User: The target is a WYL domain-containing protein from Methanobacterium, possibly just one domain of it, and the binder is a 69-residue minibinder.

Target sequence: MKNVICSAIQSKKMIKFNYEDSARVAEPYCYGESKTGNEFLRAFQVKGKSKSGKPVGWKLFRASKIKSVAVTDKYFVIGHHYSKEPVIKNSHCCIKL

Starting binder: MNPVEEVARRVGGEGGDAADLYREGLLEDVQTLLQAMLAERPPYSAENRAAIRRALREVEREIERQRRQ

Predicted starting complex, target first:
Amino acid sequence: MKNVICSAIQSKKMIKFNYEDSARVAEPYCYGESKTGNEFLRAFQVKGKSKSGKPVGWKLFRASKIKSVAVTDKYFVIGHHYSKEPVIKNSHCCIKL
Amino acid sequence: MNPVEEVARRVGGEGGDAADLYREGLLEDVQTLLQAMLAERPPYSAENRAAIRRALREVEREIERQRRQ
Repeated sequence: MKNVICSAIQSKKMIKFNYEDSARVAEPYCYGESKTGNEFLRAFQVKGKSKSGKPVGWKLFRASKIKSVAVTDKYFVIGHHYSKEPVIKNSHCCIKL
Repeated sequence: MNPVEEVARRVGGEGGDAADLYREGLLEDVQTLLQAMLAERPPYSAENRAAIRRALREVEREIERQRRQ
């Protein structure tokens, strides 16, 4: 999974995946670990369900709950006021501005 | 409603992330996120900051309680 997500981050391509039994499409920005060793993906969700917010917007996804991840052919442009994710302390890959 | 869920209701976005982490028991990660929310510029409203502080106190109490067990 890390190689797929990092490839999409580096190429600025949208990903699709299942999360909590629902399909999501998102712009991946940063993938890494918290201080407790949990892995997270910081992404801007463009399509899909959201339990605690609007279906479009920034979301912190727990990597262990991401299933069936695939890189799409759709590119995205950086433009959503991306800021560093405070929970991700040790990045594996993050978007370069 | 617990204080973390109240933050989710008021703030959405980052508040929703905090509630998600809290439901999974990732208390130190919740703490990190709530602290960062209080440091946001421009700041959240006074009412939302108060809700975030209440949530942070609850999470810190729970972390301390678990460390003593």

What is the site like?

Model: It consists mostly of strands and loops and is rich in positive charge. The binder's second helix sets Asp17, Asp20 and Glu24 against the target's Arg42, Lys59, Arg62 and Lys65. Binder Leu21 and Leu26 rest on target Phe40 and Asn38, respectively. From the third helix, Asp29 hydrogen-bonds to the target's Ser34, Thr36 and Asn38, while Thr32, Leu33 and Ala36 cover the target's Pro86 and Val87. All structures and outcomes here are computed predictions, and none is an experimental measurement.

User: What happens with valine in place of the binder's Thr32?

Model: The mutant is level with the starting design by the score, so the start remains the running best. In the third helix, threonine hydrogen-bonds to target Lys35 and touches Val87. Valine, similar in size but lacking the hydroxyl, simply leans on Lys35. Elsewhere, binder Asp20 gains a hydrogen bond to target Ser52. The bond to Lys35 seems dispensable, or its loss is offset.

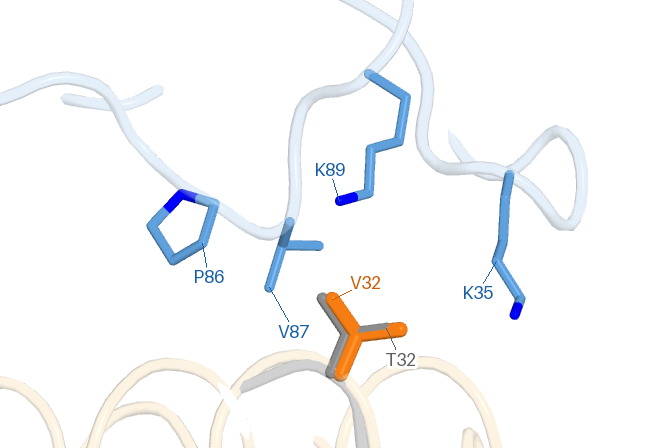
Valine in place of Thr32 near target Lys35 and Val87, with the old side chain gray, the new one orange and target residues blue. Only one of the repeated predictions is pictured each time, with dashes for its possible hydrogen bonds; some don't hold up in repeat predictions, and the text doesn't count them.

User: And arginine in place of Glu14?

Model: Predicted affinity increases, and this mutant becomes the running best. The glutamate, in the second helix, has no lasting contact with the target. Arginine forms a salt bridge with target Glu85, which apparently outweighs bringing its positive charge near target Arg42. Even a largely basic site can offer an acid to pair with.

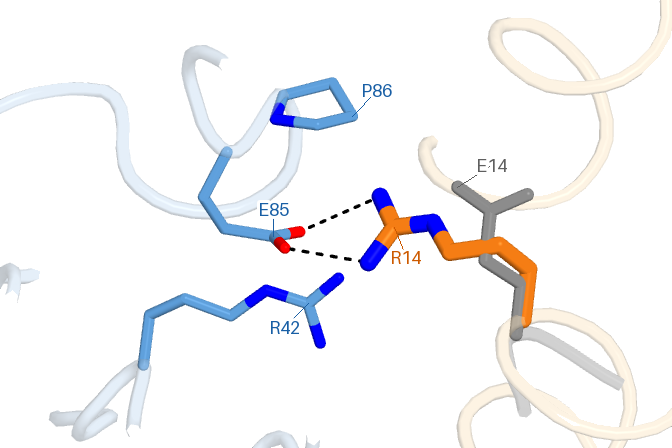
Arginine in place of Glu14, with target Arg42, Glu85 and Pro86.

User: What about valine in place of Asp20?

Model: That mutant is inferior by the score and is set aside. Aspartate pairs with target Lys59 from the second helix, whereas uncharged valine finds no stable partner. Binder Asp17 also loses its hydrogen bond to the backbone of target Leu60, so removing this acid may loosen its neighbors too.

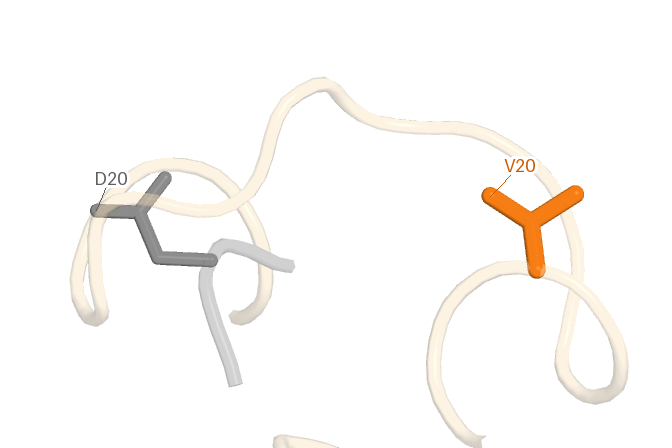
Valine in place of Asp20, with the old binder laid onto the new pose and no target residue near enough to draw.

User: How does aspartate in place of Glu24 fare?

Model: It is superior by the score and is carried forward alongside Arg14. From the second helix, both acids form salt bridges with the target's Arg62 and Lys65, but glutamate also comes close to the target's Glu20. Aspartate, one methylene shorter, probably benefits by keeping both attractions while avoiding that repulsion.

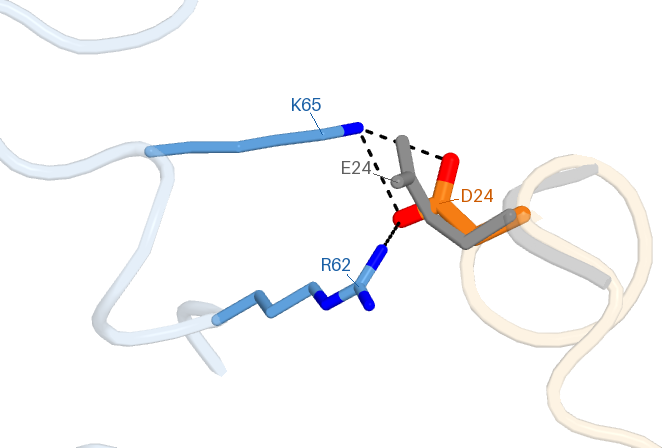
Aspartate in place of Glu24, with target Arg62 and Lys65.

User: Suppose the third helix has aspartate in place of Glu28, arginine in place of Gln31 and alanine in place of Leu33.

Model: Predicted affinity is essentially unchanged, and the running best stands. Asp28 rests against target Thr36 as the glutamate does. Arg31 puts a like charge near target Lys35, which glutamine only grazes, and Ala33 gives up most of leucine's contact with target Val87. Binder Arg14 adds a hydrogen bond to target Ser83. These positions may be tolerant, or gains and losses may cancel.

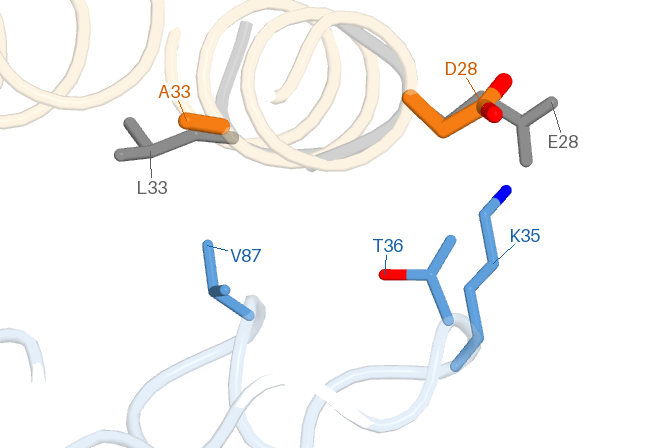
Aspartate in place of Glu28 and alanine in place of Leu33, with target Lys35, Thr36 and Val87.

User: What about glutamate in place of Arg14, arginine in place of Leu26 and alanine in place of Glu28?

Model: Predicted affinity decreases sharply, and the mutant is dropped. No reliable binding pose emerges, so only the old contacts are known: Arg14 with target Glu85, Glu28 with Thr36, and Leu26, in the loop between helices, with Asn38, Phe40 and Arg62. Arginine at 26 could be repelled by Arg62, but the three effects cannot be separated.

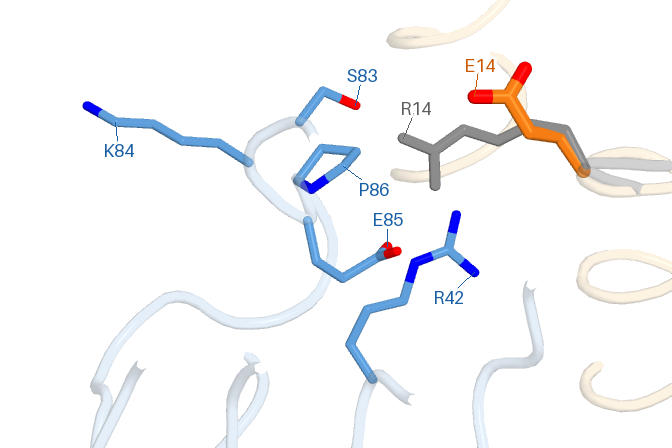
Glutamate in place of Arg14, with the mutant laid onto the earlier pose near target Arg42 and Glu85.

User: And asparagine in place of Arg14, valine in place of Asp20 and leucine in place of Ala36?

Model: This mutant is far inferior by the score and is not kept. Its placement on the target is uncertain. The substitutions remove the charges that pair with target Glu85 and Lys59, and enlarge the third-helix residue lying against target Pro86. Val20 is already unfavorable alone, so it probably contributes, but the shares of the others are unknown.

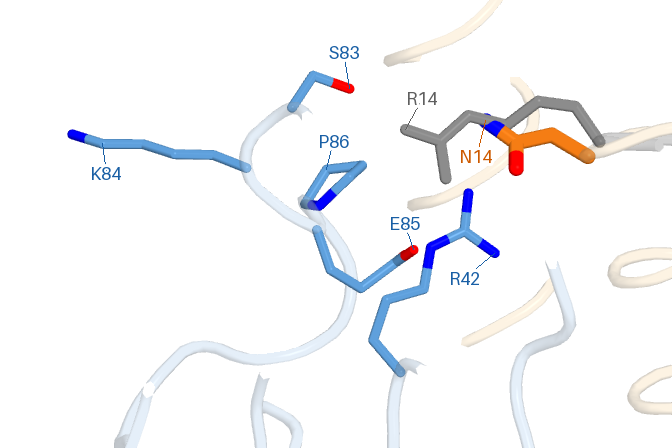
Asparagine in place of Arg14, with the mutant laid onto the earlier pose near target Arg42, Glu85 and Pro86.

User: What comes of glutamate in place of Asp20 with alanine in place of Glu40?

Model: Predicted affinity increases, and both substitutions join the running best. Binder Glu20 keeps the salt bridge to target Lys59, while binder position 40, in a loop, has no persistent target contact before or after. The longer acid might reach the lysine more comfortably, but the contacts do not explain the gain, and neither substitution can be credited alone.

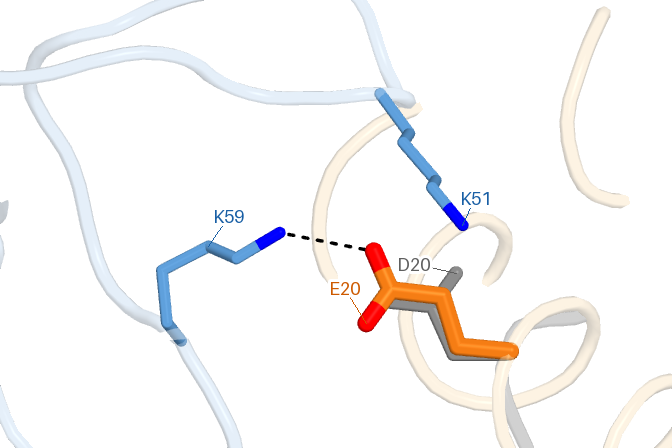
Glutamate in place of Asp20, with target Lys51 and Lys59.

User: How about tyrosine in place of Leu26 and glutamate in place of Ala36?

Model: By the score the mutant is much inferior, so it is discarded. Tyr26 still lies against the target's Asn38, Phe40 and Arg62, and Glu36 against Pro86. Binder Glu20 even gains a hydrogen bond to target Ser52. The contacts leave the loss unexplained, though the ring may fit poorly, or the acid may be costly beside a nonpolar proline.

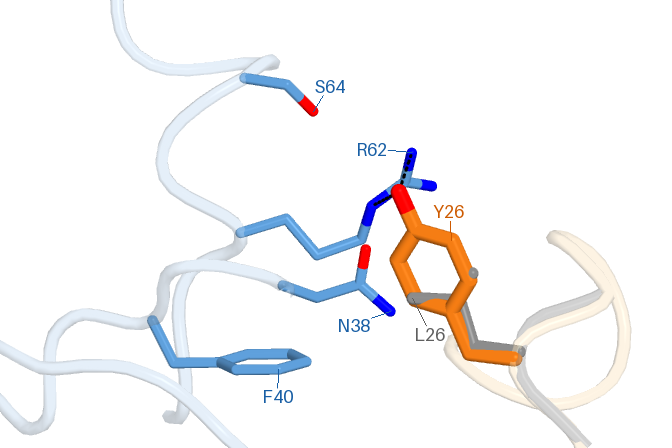
Tyrosine in place of Leu26, with target Asn38, Phe40 and Arg62.

User: What do methionine in place of Arg14 and tyrosine in place of Asp29 do?

Model: There is a large decrease in predicted affinity, and the running best is retained. The binder adopts a different pose. Met14 has no regular partner, so the bridge to target Glu85 is gone. Asp29 hydrogen-bonds to the target's Ser34, Thr36 and Asn38 and sits against Phe40, whereas Tyr29 only brushes Val87. A bulky ring probably cannot replace a compact carboxylate among those polar groups, although both substitutions may matter.

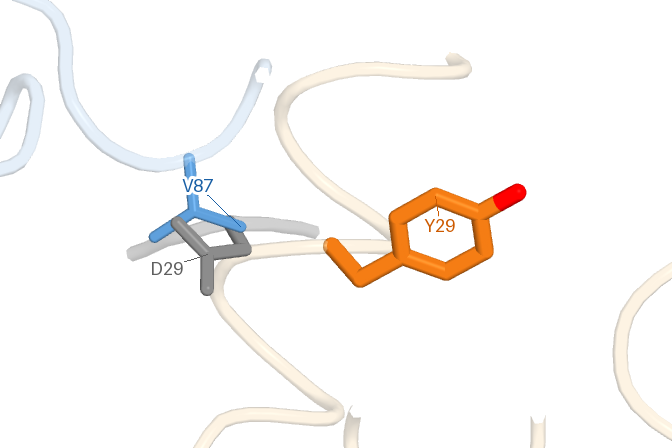
Tyrosine in place of Asp29, with the old binder laid onto the new pose near target Val87.

User: And histidine in place of Asp29 with glutamate in place of Leu33?

Model: The mutant is inferior by a wide margin on the score and goes no further. No trustworthy pose is found. Histidine replaces the acid at the center of the hydrogen-bond network, and glutamate puts a charge where leucine meets the target's nonpolar Val87. Either could plausibly disrupt the interface.

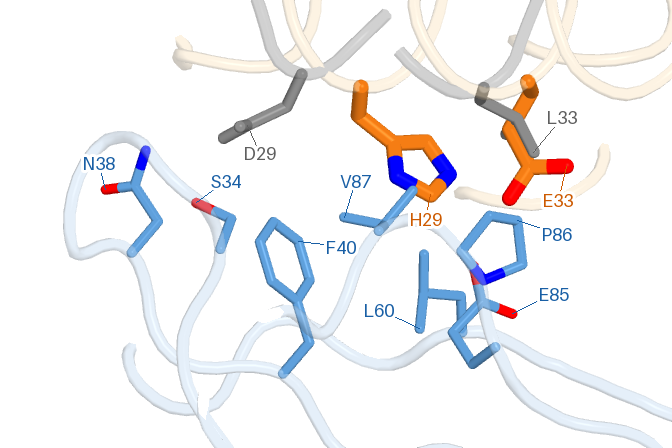
Histidine in place of Asp29 and glutamate in place of Leu33, with the mutant laid onto the earlier pose near target Ser34, Asn38, Phe40 and Val87.

User: What about serine in place of Gly16 and tyrosine in place of Thr32?

Model: Predicted affinity decreases steeply, and neither substitution is kept. Gly16, in the second helix, makes no sustained contact, and serine only just reaches target Ser52. Tyr32 trades threonine's contacts with target Lys35 and Val87 for one with Lys89. Since valine is tolerated at 32, bulk is a likelier problem than the lost hydrogen bond, though serine's part is unresolved.

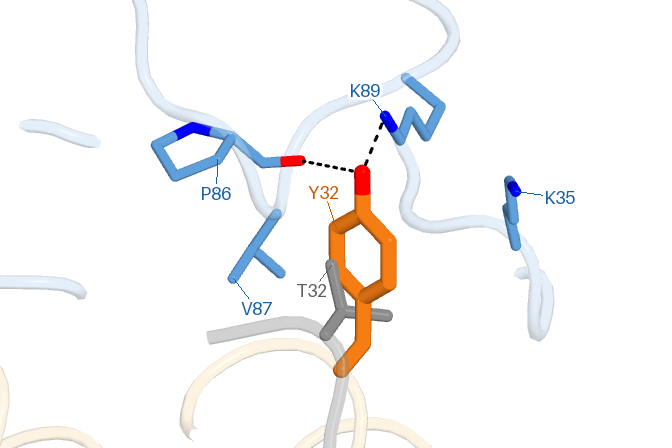
Tyrosine in place of Thr32, with target Lys35, Val87 and Lys89.

User: Consider tryptophan in place of Leu21, phenylalanine in place of Thr32 and isoleucine in place of Ala36.

Model: That mutant is far inferior by the score and is left behind. It has no dependable pose. The original residues fit against the target's Phe40, Val87 and Pro86, respectively, and each replacement is larger. Crowding is a reasonable guess, but it cannot be pinned on one position.

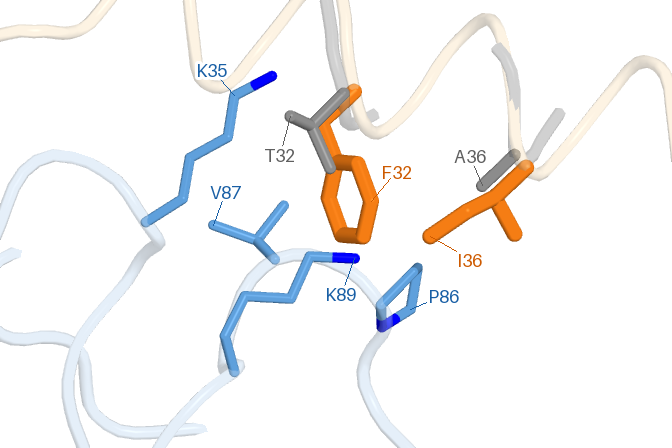
Phenylalanine in place of Thr32 and isoleucine in place of Ala36, with the mutant laid onto the earlier pose near target Lys35, Pro86 and Val87.

User: And phenylalanine in place of Arg14, lysine in place of Glu28 and phenylalanine in place of Leu33?

Model: Predicted affinity decreases greatly, leaving the running best as it is. Phe14 lies against the target's Arg42 and Pro86 but cannot form the bridge to Glu85. Lys28 has little of glutamate's contact with target Thr36, while Phe33 reaches the target's Leu60 and Pro86 as well as Val87. The added nonpolar contact does not rescue the mutant, perhaps because a salt bridge is lost and an acid turns basic near a positive surface.

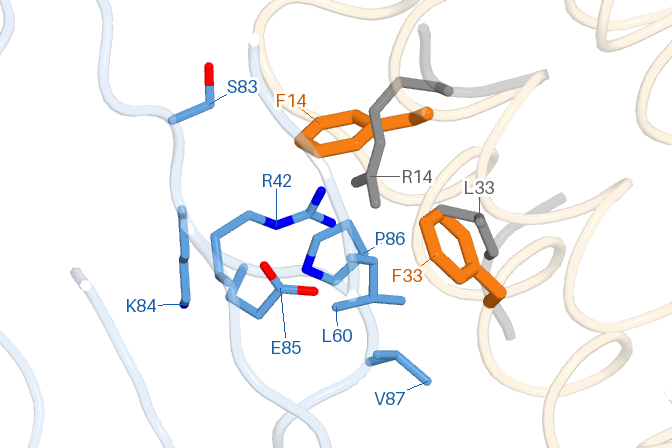
Phenylalanine in place of both Arg14 and Leu33, with target Arg42, Leu60, Glu85, Pro86 and Val87.

User: What does threonine in place of Asp24 do?

Model: It is far inferior by the score, so aspartate stays. Threonine touches target Lys65 but loses the salt bridges to both that residue and Arg62. As the only substitution, it is good evidence that this position needs negative charge, with aspartate ahead of glutamate.

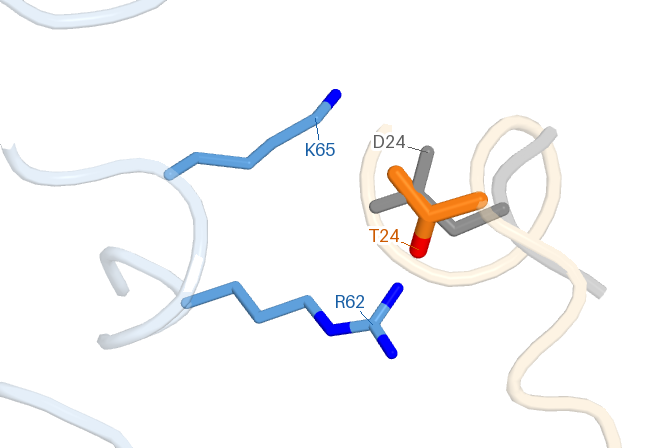
Threonine in place of Asp24, with target Arg62 and Lys65.

User: What about glutamate in place of Gly16, leucine in place of Val30 and proline in place of Ser45?

Model: The mutant is superior by the score and becomes the running best. Where glycine offers no contact, Glu16 nestles against the target's Lys51 and Ser52, hydrogen-bonding to Ser52's side chain and backbone. Binder Asp17 gains a salt bridge to target Lys59 and binder Glu20 a hydrogen bond to target Tyr19, while Leu33 loses contact with target Val87. Positions 30, in the third helix, and 45, in a loop, have no steady target contact before or after. Glu16 is the most visible explanation, but the other two could help by stabilizing the binder.

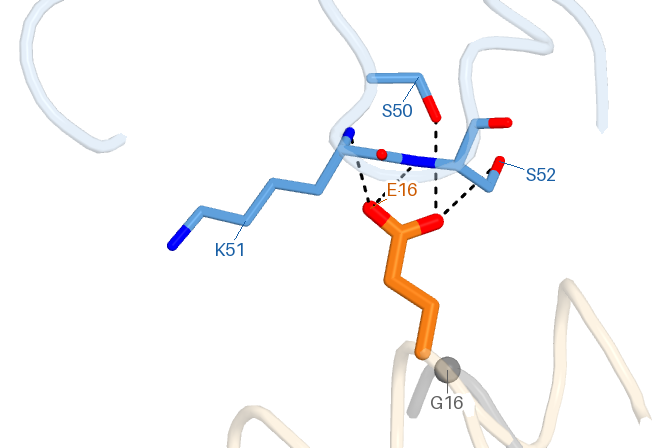
Glutamate in place of Gly16, with target Ser50, Lys51 and Ser52.

User: Which design is best overall?

Model: That mutant, which is far superior to the start by the score and has a confidently predicted interface. It carries Arg14, Glu16, Glu20, Asp24, Leu30, Ala40 and Pro45.

Final binder: MNPVEEVARRVGGRGEDAAELYRDGLLEDLQTLLQAMLAARPPYPAENRAAIRRALREVEREIERQRRQ

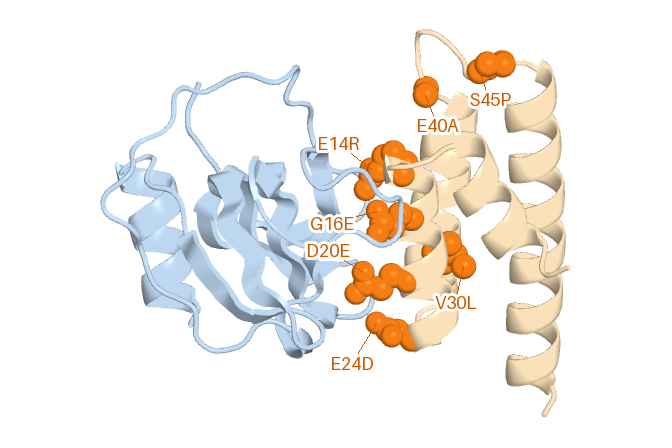
The final complex, with the target pale blue, the binder pale orange and side chains that differ from the start as orange spheres.

User: What does this target want from a binder?

Model: The predictions favor an acidic second helix facing the target's basic residues: Asp17 for Arg42 and Lys59, an acid at 20 for Lys59, and the short Asp24 for Arg62 and Lys65. They also favor Arg14 paired with target Glu85 and, less certainly, Glu16 at target Ser52.

From designs with several substitutions, the predictions more tentatively favor keeping Asp29 for the target's Ser34, Thr36 and Asn38, leucines at 21 and 26 near target Phe40, threonine or valine at 32, and alanine at 36 against target Pro86. They argue against neutralizing the acids at 20 or 24, and against adding bulk at 21, 26, 29, 32 or 36, where matched charge and a close fit appear to matter more than side-chain size.